Target, a YvcK family protein from Chloroflexota: MLRDNRAPEGVPGYPGAIKAILEADLITAGPGSLFTSVLPNLLVPGIVSALRASPATKVYISNIATEEGETDHFTLDDHLRALEDHVGKGLFEYVLANDNLGVQLPAHMKAEQVAPDSDLGDSYAVVKGNIVDLENPWQHDPHRLAEALMHLYWAAKSRVPQE

Starting nanobody, numbered sequentially rather than by an antibody scheme: QVQLVETGGGLVQAGGSLRLSCATSGFTISNSILGWYRQAPGKERELVASISKDYLTLYADSVKGRFTISRDNAKNTISLEMNSLKPDDTAVYYCNIVRPDDPDYNNWGQGTQVTVSS

Structure prediction before any mutation:
Amino acid sequence: MLRDNRAPEGVPGYPGAIKAILEADLITAGPGSLFTSVLPNLLVPGIVSALRASPATKVYISNIATEEGETDHFTLDDHLRALEDHVGKGLFEYVLANDNLGVQLPAHMKAEQVAPDSDLGDSYAVVKGNIVDLENPWQHDPHRLAEALMHLYWAAKSRVPQE
Amino acid sequence: QVQLVETGGGLVQAGGSLRLSCATSGFTISNSILGWYRQAPGKERELVASISKDYLTLYADSVKGRFTISRDNAKNTISLEMNSLKPDDTAVYYCNIVRPDDPDYNNWGQGTQVTVSS
Repeated sequence: MLRDNRAPEGVPGYPGAIKAILEADLITAGPGSLFTSVLPNLLVPGIVSALRASPATKVYISNIATEEGETDHFTLDDHLRALEDHVGKGLFEYVLANDNLGVQLPAHMKAEQVAPDSDLGDSYAVVKGNIVDLENPWQHDPHRLAEALMHLYWAAKSRVPQE
Repeated sequence: QVQLVETGGGLVQAGGSLRLSCATSGFTISNSILGWYRQAPGKERELVASISKDYLTLYADSVKGRFTISRDNAKNTISLEMNSLKPDDTAVYYCNIVRPDDPDYNNWGQGTQVTVSS
């Protein structure tokens, strides 16, 4: 899913976005501010229904760092529970999280790294990798993130067992 | 034509270690995404670890820090070093190759059983 920064509650689902969701092979939520970016896009009418109907591989991308004043002290599971509270369980199959916590945030930022640990492994396939930007450690490295998403897409496509 | 043979499974005590190996033939792995998957009785097959041609690795949360995936392109082999094994790691382990030119091709071996006893 391409990021959409539309915020207003109650806006009807955009027909082009719904068509794109139903036709996609890979859909991602995030990275981005949980309450000001990710959730407003998902709460556009029709979007959740289209996501549930779509056969695409669906991945939630865990933020590298918390957002001051919005997700202070949130763990990965706090983000996921907040998502579930608004859009329900089972929307995303995979969670992709950064596991390189050795790259420190700048000292002046009032943010915390989001650790990749999760107790929700029964609901999500939580997958970890080194996807942080070494020079701008509050965000993902765009090249590493793209490669990780392609790993997940291909892994999901290969998952069907021979029975 | 592509063949995948997993070896190295067995019975091990909790806390022990195993090293799985996957020998591949009929295909050169250097441009492929390589992975290890496992399937426990009554569960779906799940991703354990994967490694890209550029050596970016992904791990399932449940195995991060205990398992290490590696590739040897010259020997056409993929390995999974498993340390600090737990009973929950008991499963059949499969290696898989995603071919960039034929991603729908079934690239699974027969798997190797890993059993971790307490």

The target site is a helical face running from Arg144 to Lys157, a neighbouring strand from Val126 to Gly129, and the surrounding loops. The binder's CDR2 lies against target Glu147 and His151, its CDR3 reaches Trp154, and its Tyr59 and Asp61 make backbone hydrogen bonds to the strand. All structures and binding outcomes here are computed, not measured. Each mutant is compared with the parent sequence, meaning the best design up to that point.

## Mutant 1: positions 54 and 102

In D54S+D102P, the binder's Asp54 starts close to the like-charged target Glu147, while Asp102 has no steady contact. If this pair is tested, it should come out ahead of the parent sequence, and both changes are carried forward. Ser54 hydrogen-bonds to Glu147, and Pro102 stays off the target. Trading repulsion for a hydrogen bond is the likely benefit, although neither change is tested alone.

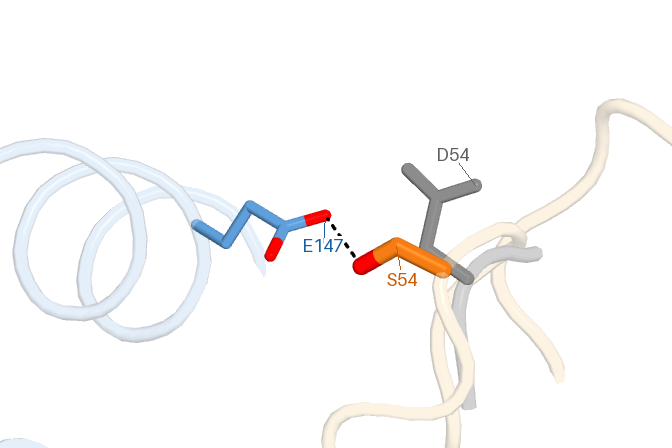
D54S beside target Glu147, with the old side chain in gray, the new one in orange and target residues in blue. Throughout, dashed lines are the polar contacts of just the one model drawn; only those that persist from model to model count as bonds in the text.

## Mutant 2: positions 52, 98 and 104

Before S52L+V98I+D104N, binder Ser52 hydrogen-bonds to target Glu147 and rests against His151, Val98 touches Trp154, and Asp104 has no lasting partner. When these changes are applied, predicted binding weakens sharply. No reliable pose emerges, so the contacts cannot show which change is responsible.

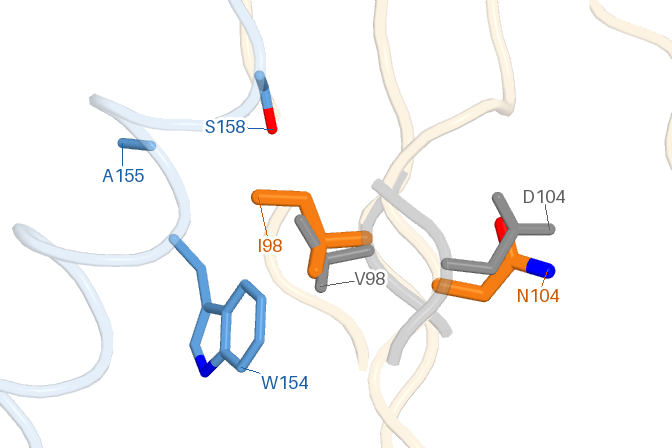
V98I and D104N, with target Trp154, Ala155 and Ser158.

## Mutant 3: positions 52 and 98

S52L+V98I alters the same contacts with target Glu147, His151 and Trp154 but leaves binder Asp104 alone. Owing to this pair, the modelled complex is again far weaker and has no dependable pose. D104N is therefore not needed for the loss. Leucine cannot keep serine's hydrogen bond, which may matter in this parent, but the two changes remain entangled.

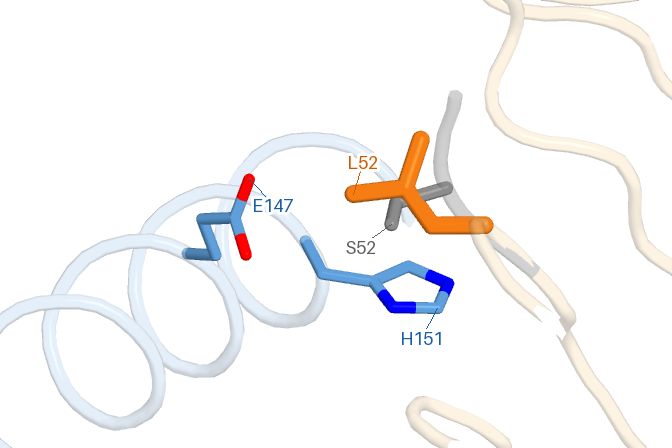
S52L, with target Glu147 and His151.

## Mutant 4: positions 33 and 52

I33L+S52A replaces binder Ile33, which lies against target His151 and Trp154, and again removes the Ser52 hydroxyl that bonds to Glu147. If it is tested, it should fall behind the parent sequence. Leu33 keeps only His151, and Ala52 merely touches Glu147. Farther away, binder Lys64 loses its salt bridge to target Asp99, and binder Trp108 leaves Arg159. Alanine probably offers too little surface to repay the lost hydrogen bond, though Leu33 may share the cost.

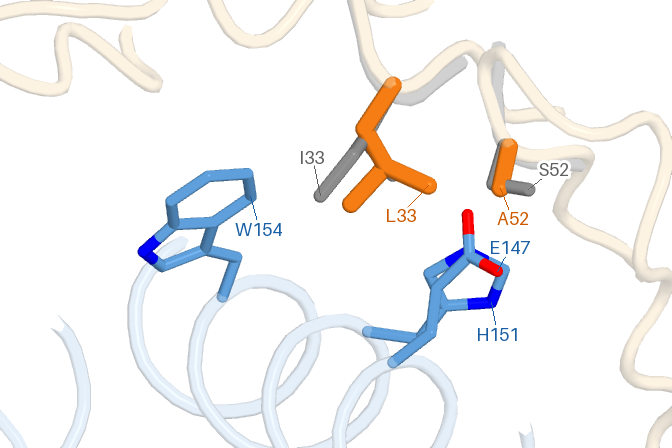
I33L and S52A, with target Glu147, His151 and Trp154.

## Mutant 5: positions 98 and 105

V98I+Y105T changes two CDR3 residues that meet target Trp154, with Tyr105 also covering Lys157 and Ser158. When it is applied, predicted binding stays about the same, and the parent sequence is retained. Ile98 and Thr105 both touch Trp154, but the threonine misses the other two residues. Either those outer contacts are worth little or the larger Ile98 makes up for them.

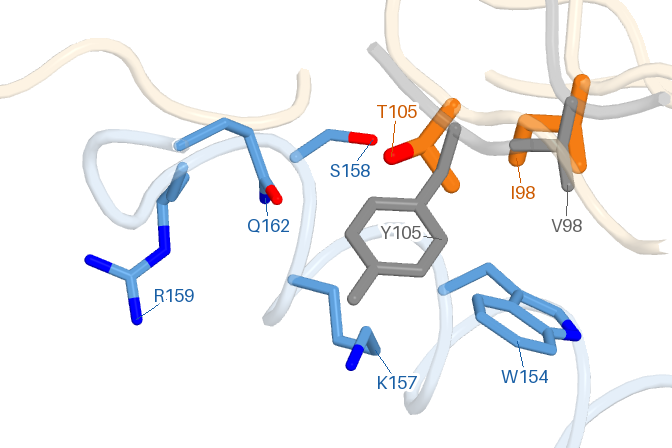
Y105T and V98I, with target Trp154, Lys157, Ser158, Arg159 and Gln162.

## Mutant 6: positions 58, 98 and 106

L58F+V98Q+N106R involves binder Leu58, nestled among target Val127, Ala148, His151 and Leu152, along with Val98 on Trp154 and Asn106 grazing Arg159. Owing to these changes, the complex is predicted to be much weaker, with no convincing pose. Each is a plausible cause: phenylalanine may crowd the groove between strand and helix, glutamine makes a hydrophobic contact polar, and arginine brings positive charge toward Arg159.

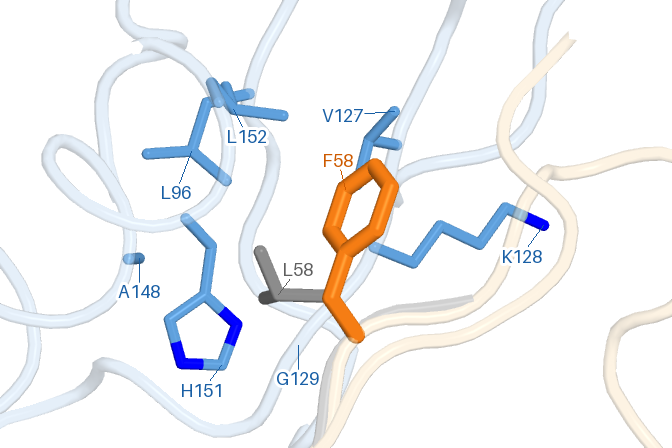
L58F laid onto the parent's pose, with target Val127, Ala148, His151 and Leu152 among the residues drawn.

## Mutant 7: positions 50, 56 and 59

S50Y+L56Y+Y59W enlarges three CDR2 residues. Ser50 hydrogen-bonds to target His151, Leu56 contacts Arg144, Glu147 and Ala148, and Tyr59 pairs its backbone with that of Lys128. If this mutant is tested, it should trail the parent sequence by a wide margin. The model cannot place it with confidence. The added rings may overfill a close-fitting surface, especially where a small serine sat against the helix.

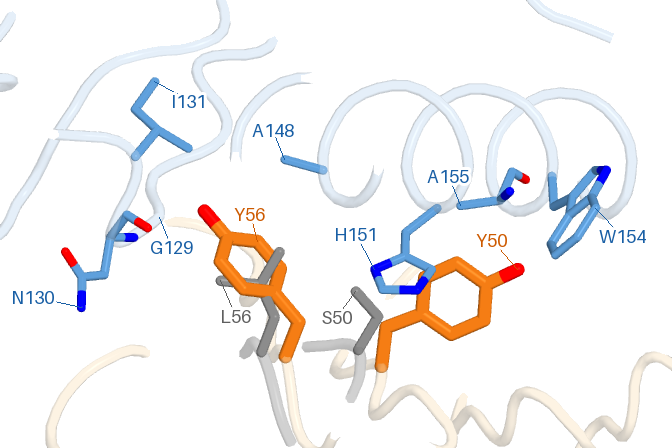
L56Y and S50Y, with target residues including Ile131, Ala148 and His151.

## Mutant 8: positions 56 and 98

L56F+V98I changes binder Leu56, on target Arg144, Glu147 and Ala148, and Val98, on Trp154. When it is applied, the hold on the target is expected to weaken. Phe56 swaps Arg144 for Ile131, while Ile98 stays on Trp154. Binder Ser50 no longer packs against His151, although Ser52 gains a backbone hydrogen bond to it and Tyr37 reaches target Ser158. Since Ile98 is tolerated in mutant 5, suspicion falls on the rigid ring at 56, which may shift CDR2.

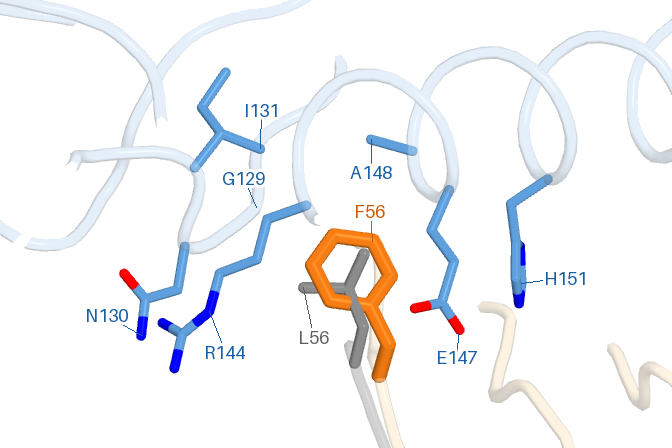
L56F, with target residues including Ile131, Arg144, Glu147 and Ala148.

## Mutant 9: positions 34 and 52

L34V+S52L pairs a change at binder Leu34, which has no steady target contact, with replacement of Ser52, the partner of target Glu147 and His151. Owing to this pair, the modelled complex strengthens, and the mutant becomes the parent sequence.

Leu52 packs against both Glu147 and His151. Binder Leu47 gains target Val127 and Tyr55 gains Arg144, while Ile33 and Leu58 ease off His151 and Leu56 leaves Glu147. Leucine can cover the histidine ring and the glutamate's carbon chain, yet it also appears in mutants 2 and 3. Its value seems to depend on context, perhaps on Val34 adjusting the binder's core or on Val98 being retained. The contacts do not settle this.

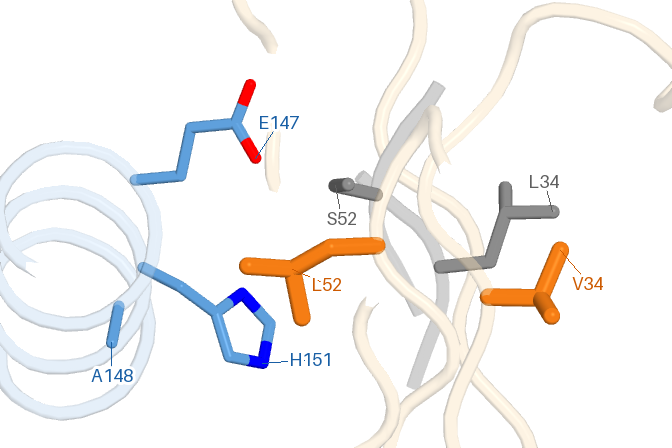
S52L and L34V, with target Glu147, Ala148 and His151.

## Mutant 10: positions 56 and 57

Before L56Y+T57I, binder Leu56 rests on target Arg144, and Thr57 only brushes Lys128, Gly129 and Asn130. If the pair is tested, it should finish far behind the parent sequence. No trustworthy pose is found. An aromatic residue at 56 again accompanies a predicted loss, suggesting a poor fit, although Ile57 could also disturb the approach to the strand.

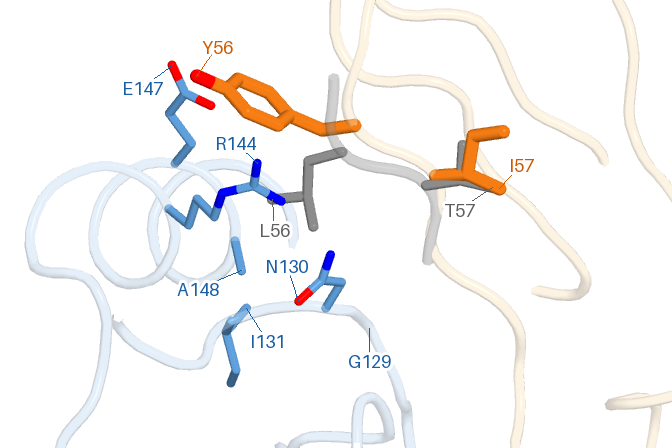
L56Y and T57I laid onto the parent's pose, with target residues including Gly129, Asn130, Ile131 and Arg144.

## Mutant 11: positions 50 and 103

S50D+P103N replaces binder Ser50, hydrogen-bonded to and packed against target His151, and Pro103, which leans on Trp154. When it is applied, computed binding drops steeply and the pose becomes uncertain. Aspartate may put a charge where there is little water to stabilize it, while asparagine gives up proline's rigidity and nonpolar ring. Either could account for the result.

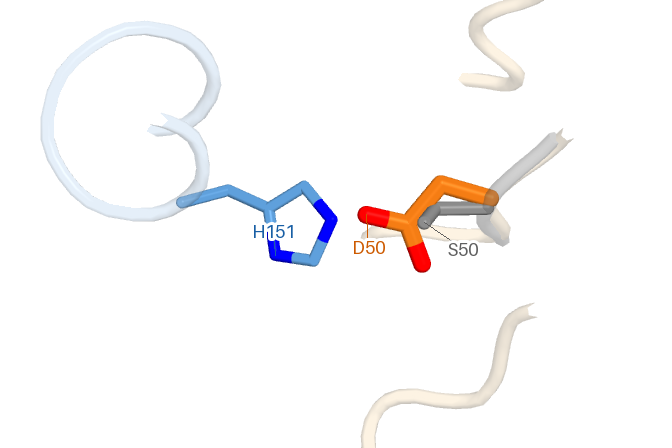
S50D laid onto the parent's pose, with target His151.

## Mutant 12: positions 33, 55 and 98

In the parent of I33S+Y55G+V98I, binder Ile33 only skims target His151, Tyr55 lies on Arg144, and Val98 no longer holds a steady contact. Owing to these changes, the complex is predicted to strengthen, and all three pass into the parent sequence.

Ser33 still skims His151, Gly55 makes no lasting contact, and Ile98 reaches Trp154. Binder Lys53 and Ser54 gain backbone hydrogen bonds to target Glu147. Glycine's flexibility may let the CDR2 turn settle around the carboxylate, while isoleucine's extra carbon may close a gap in CDR3. Their separate contributions are unknown.

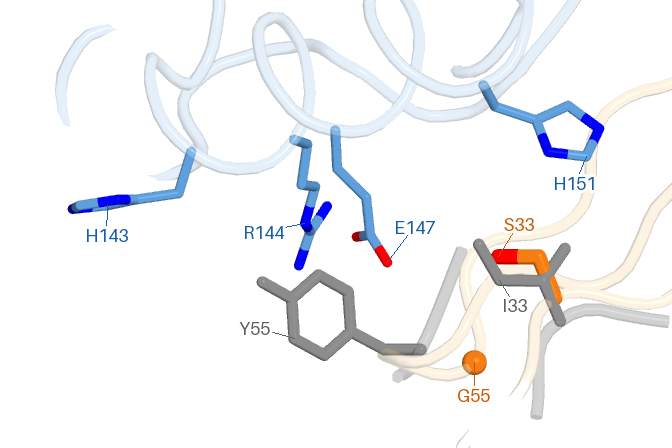
Y55G and I33S, with target His143, Arg144, Glu147 and His151.

## Mutant 13: positions 33, 98 and 106

S33R+I98V+N106R changes binder Ser33 at the edge of target His151, Ile98 on Trp154, and Asn106, which lightly touches Ser158 and Arg159. If it is tested, it should land well below the parent sequence, and no clear pose is obtained. Arg33 may be too bulky beside the helix, and Val98 may lose hold of Trp154. Arg106, also present in mutant 6, could be repelled by target Arg159.

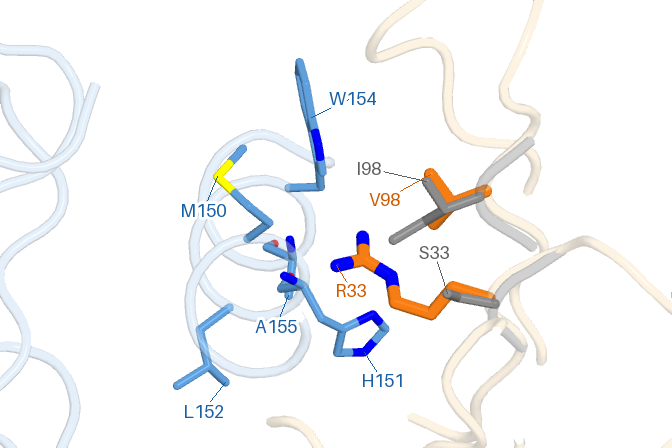
S33R and I98V laid onto the parent's pose, with target residues including His151, Trp154 and Ala155.

## Mutant 14: positions 52 and 56

L52S+L56F replaces both binder Leu52, on target Glu147 and His151, and Leu56, now on Asn130, Ile131 and Arg144. When it is applied, predicted binding weakens greatly.

Ser52 hydrogen-bonds to Glu147, and Phe56 meets Ile131, Glu147 and Ala148. Binder Ser33 gains a hydrogen bond to target His151, and binder Tyr37 and Leu47 make new contacts with Ala155. However, Leu47 leaves Val127, and Lys53 and Ser54 lose their backbone bonds to Glu147. The new contacts apparently cannot replace a well-seated CDR2 turn.

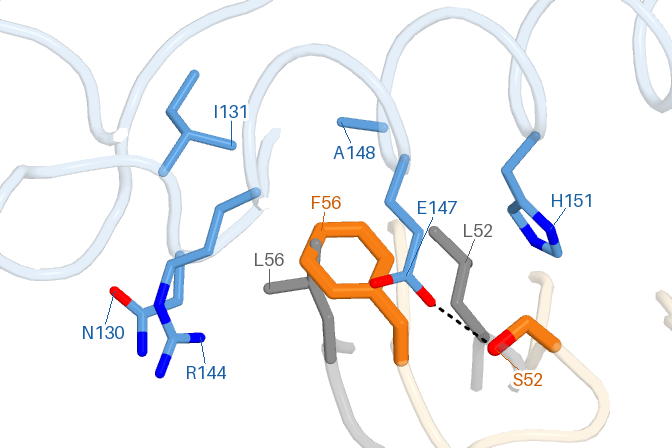
L56F and L52S, with target residues including Ile131, Arg144, Glu147 and His151.

## Mutant 15: positions 52 and 53

L52W+K53G alters binder Leu52, against target Glu147 and His151, and Lys53, whose backbone bonds to Glu147. Owing to this pair, the complex is expected to be far weaker, and the model finds no settled pose. Tryptophan may be too large for this spot. Glycine could still make the backbone bond, but it may leave the turn too loose.

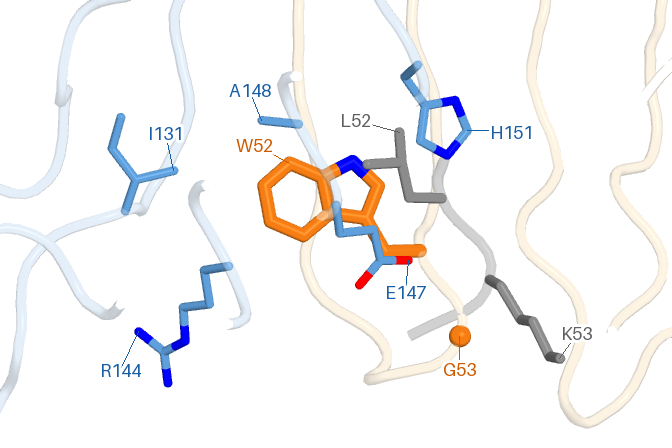
L52W and K53G, with target residues including Glu147, Ala148 and His151.

## What this target wants from a binder

The best design is mutant 12, which carries I33S+L34V+S52L+D54S+Y55G+V98I+D102P. It has a confidently modelled interface and is predicted to bind far better than the starting nanobody.

Final sequence: QVQLVETGGGLVQAGGSLRLSCATSGFTISNSSVGWYRQAPGKERELVASILKSGLTLYADSVKGRFTISRDNAKNTISLEMNSLKPDDTAVYYCNIIRPDPPDYNNWGQGTQVTVSS

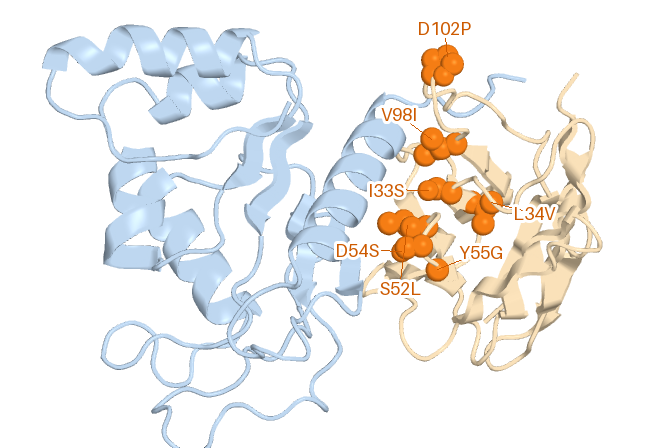
The whole final complex, with the target in pale blue, the binder in pale orange and side chains that differ from the start as orange spheres.

The predictions favor a compact CDR2 fitted around target Glu147 and His151. Binder Ser54 and the backbone at 53 and 54 supply hydrogen bonds to the glutamate, possibly helped by Gly55, and the small, neutral Ser50 bonds to the histidine. Leucines at 52, 56 and 58 provide the packing, although Leu52 is favored only in designs that also carry Val34.

Toward the other end of the helix, target Trp154 is met by hydrophobic side chains from binder Ile98, Pro103 and Tyr105, with some latitude at 105. On the strand side, the best design preserves the backbone pairing of binder Tyr59 and Asp61, along with salt bridges from Asp61 to target Lys128 and from binder Lys64 to target Asp99.

The predictions argue against acidic residues at binder positions 50 and 54, arginine at 33 or 106, and aromatic rings at 50, 52, 56 or 58. All of these warnings come from changes made in combination, and the most consistent is against a ring at 56.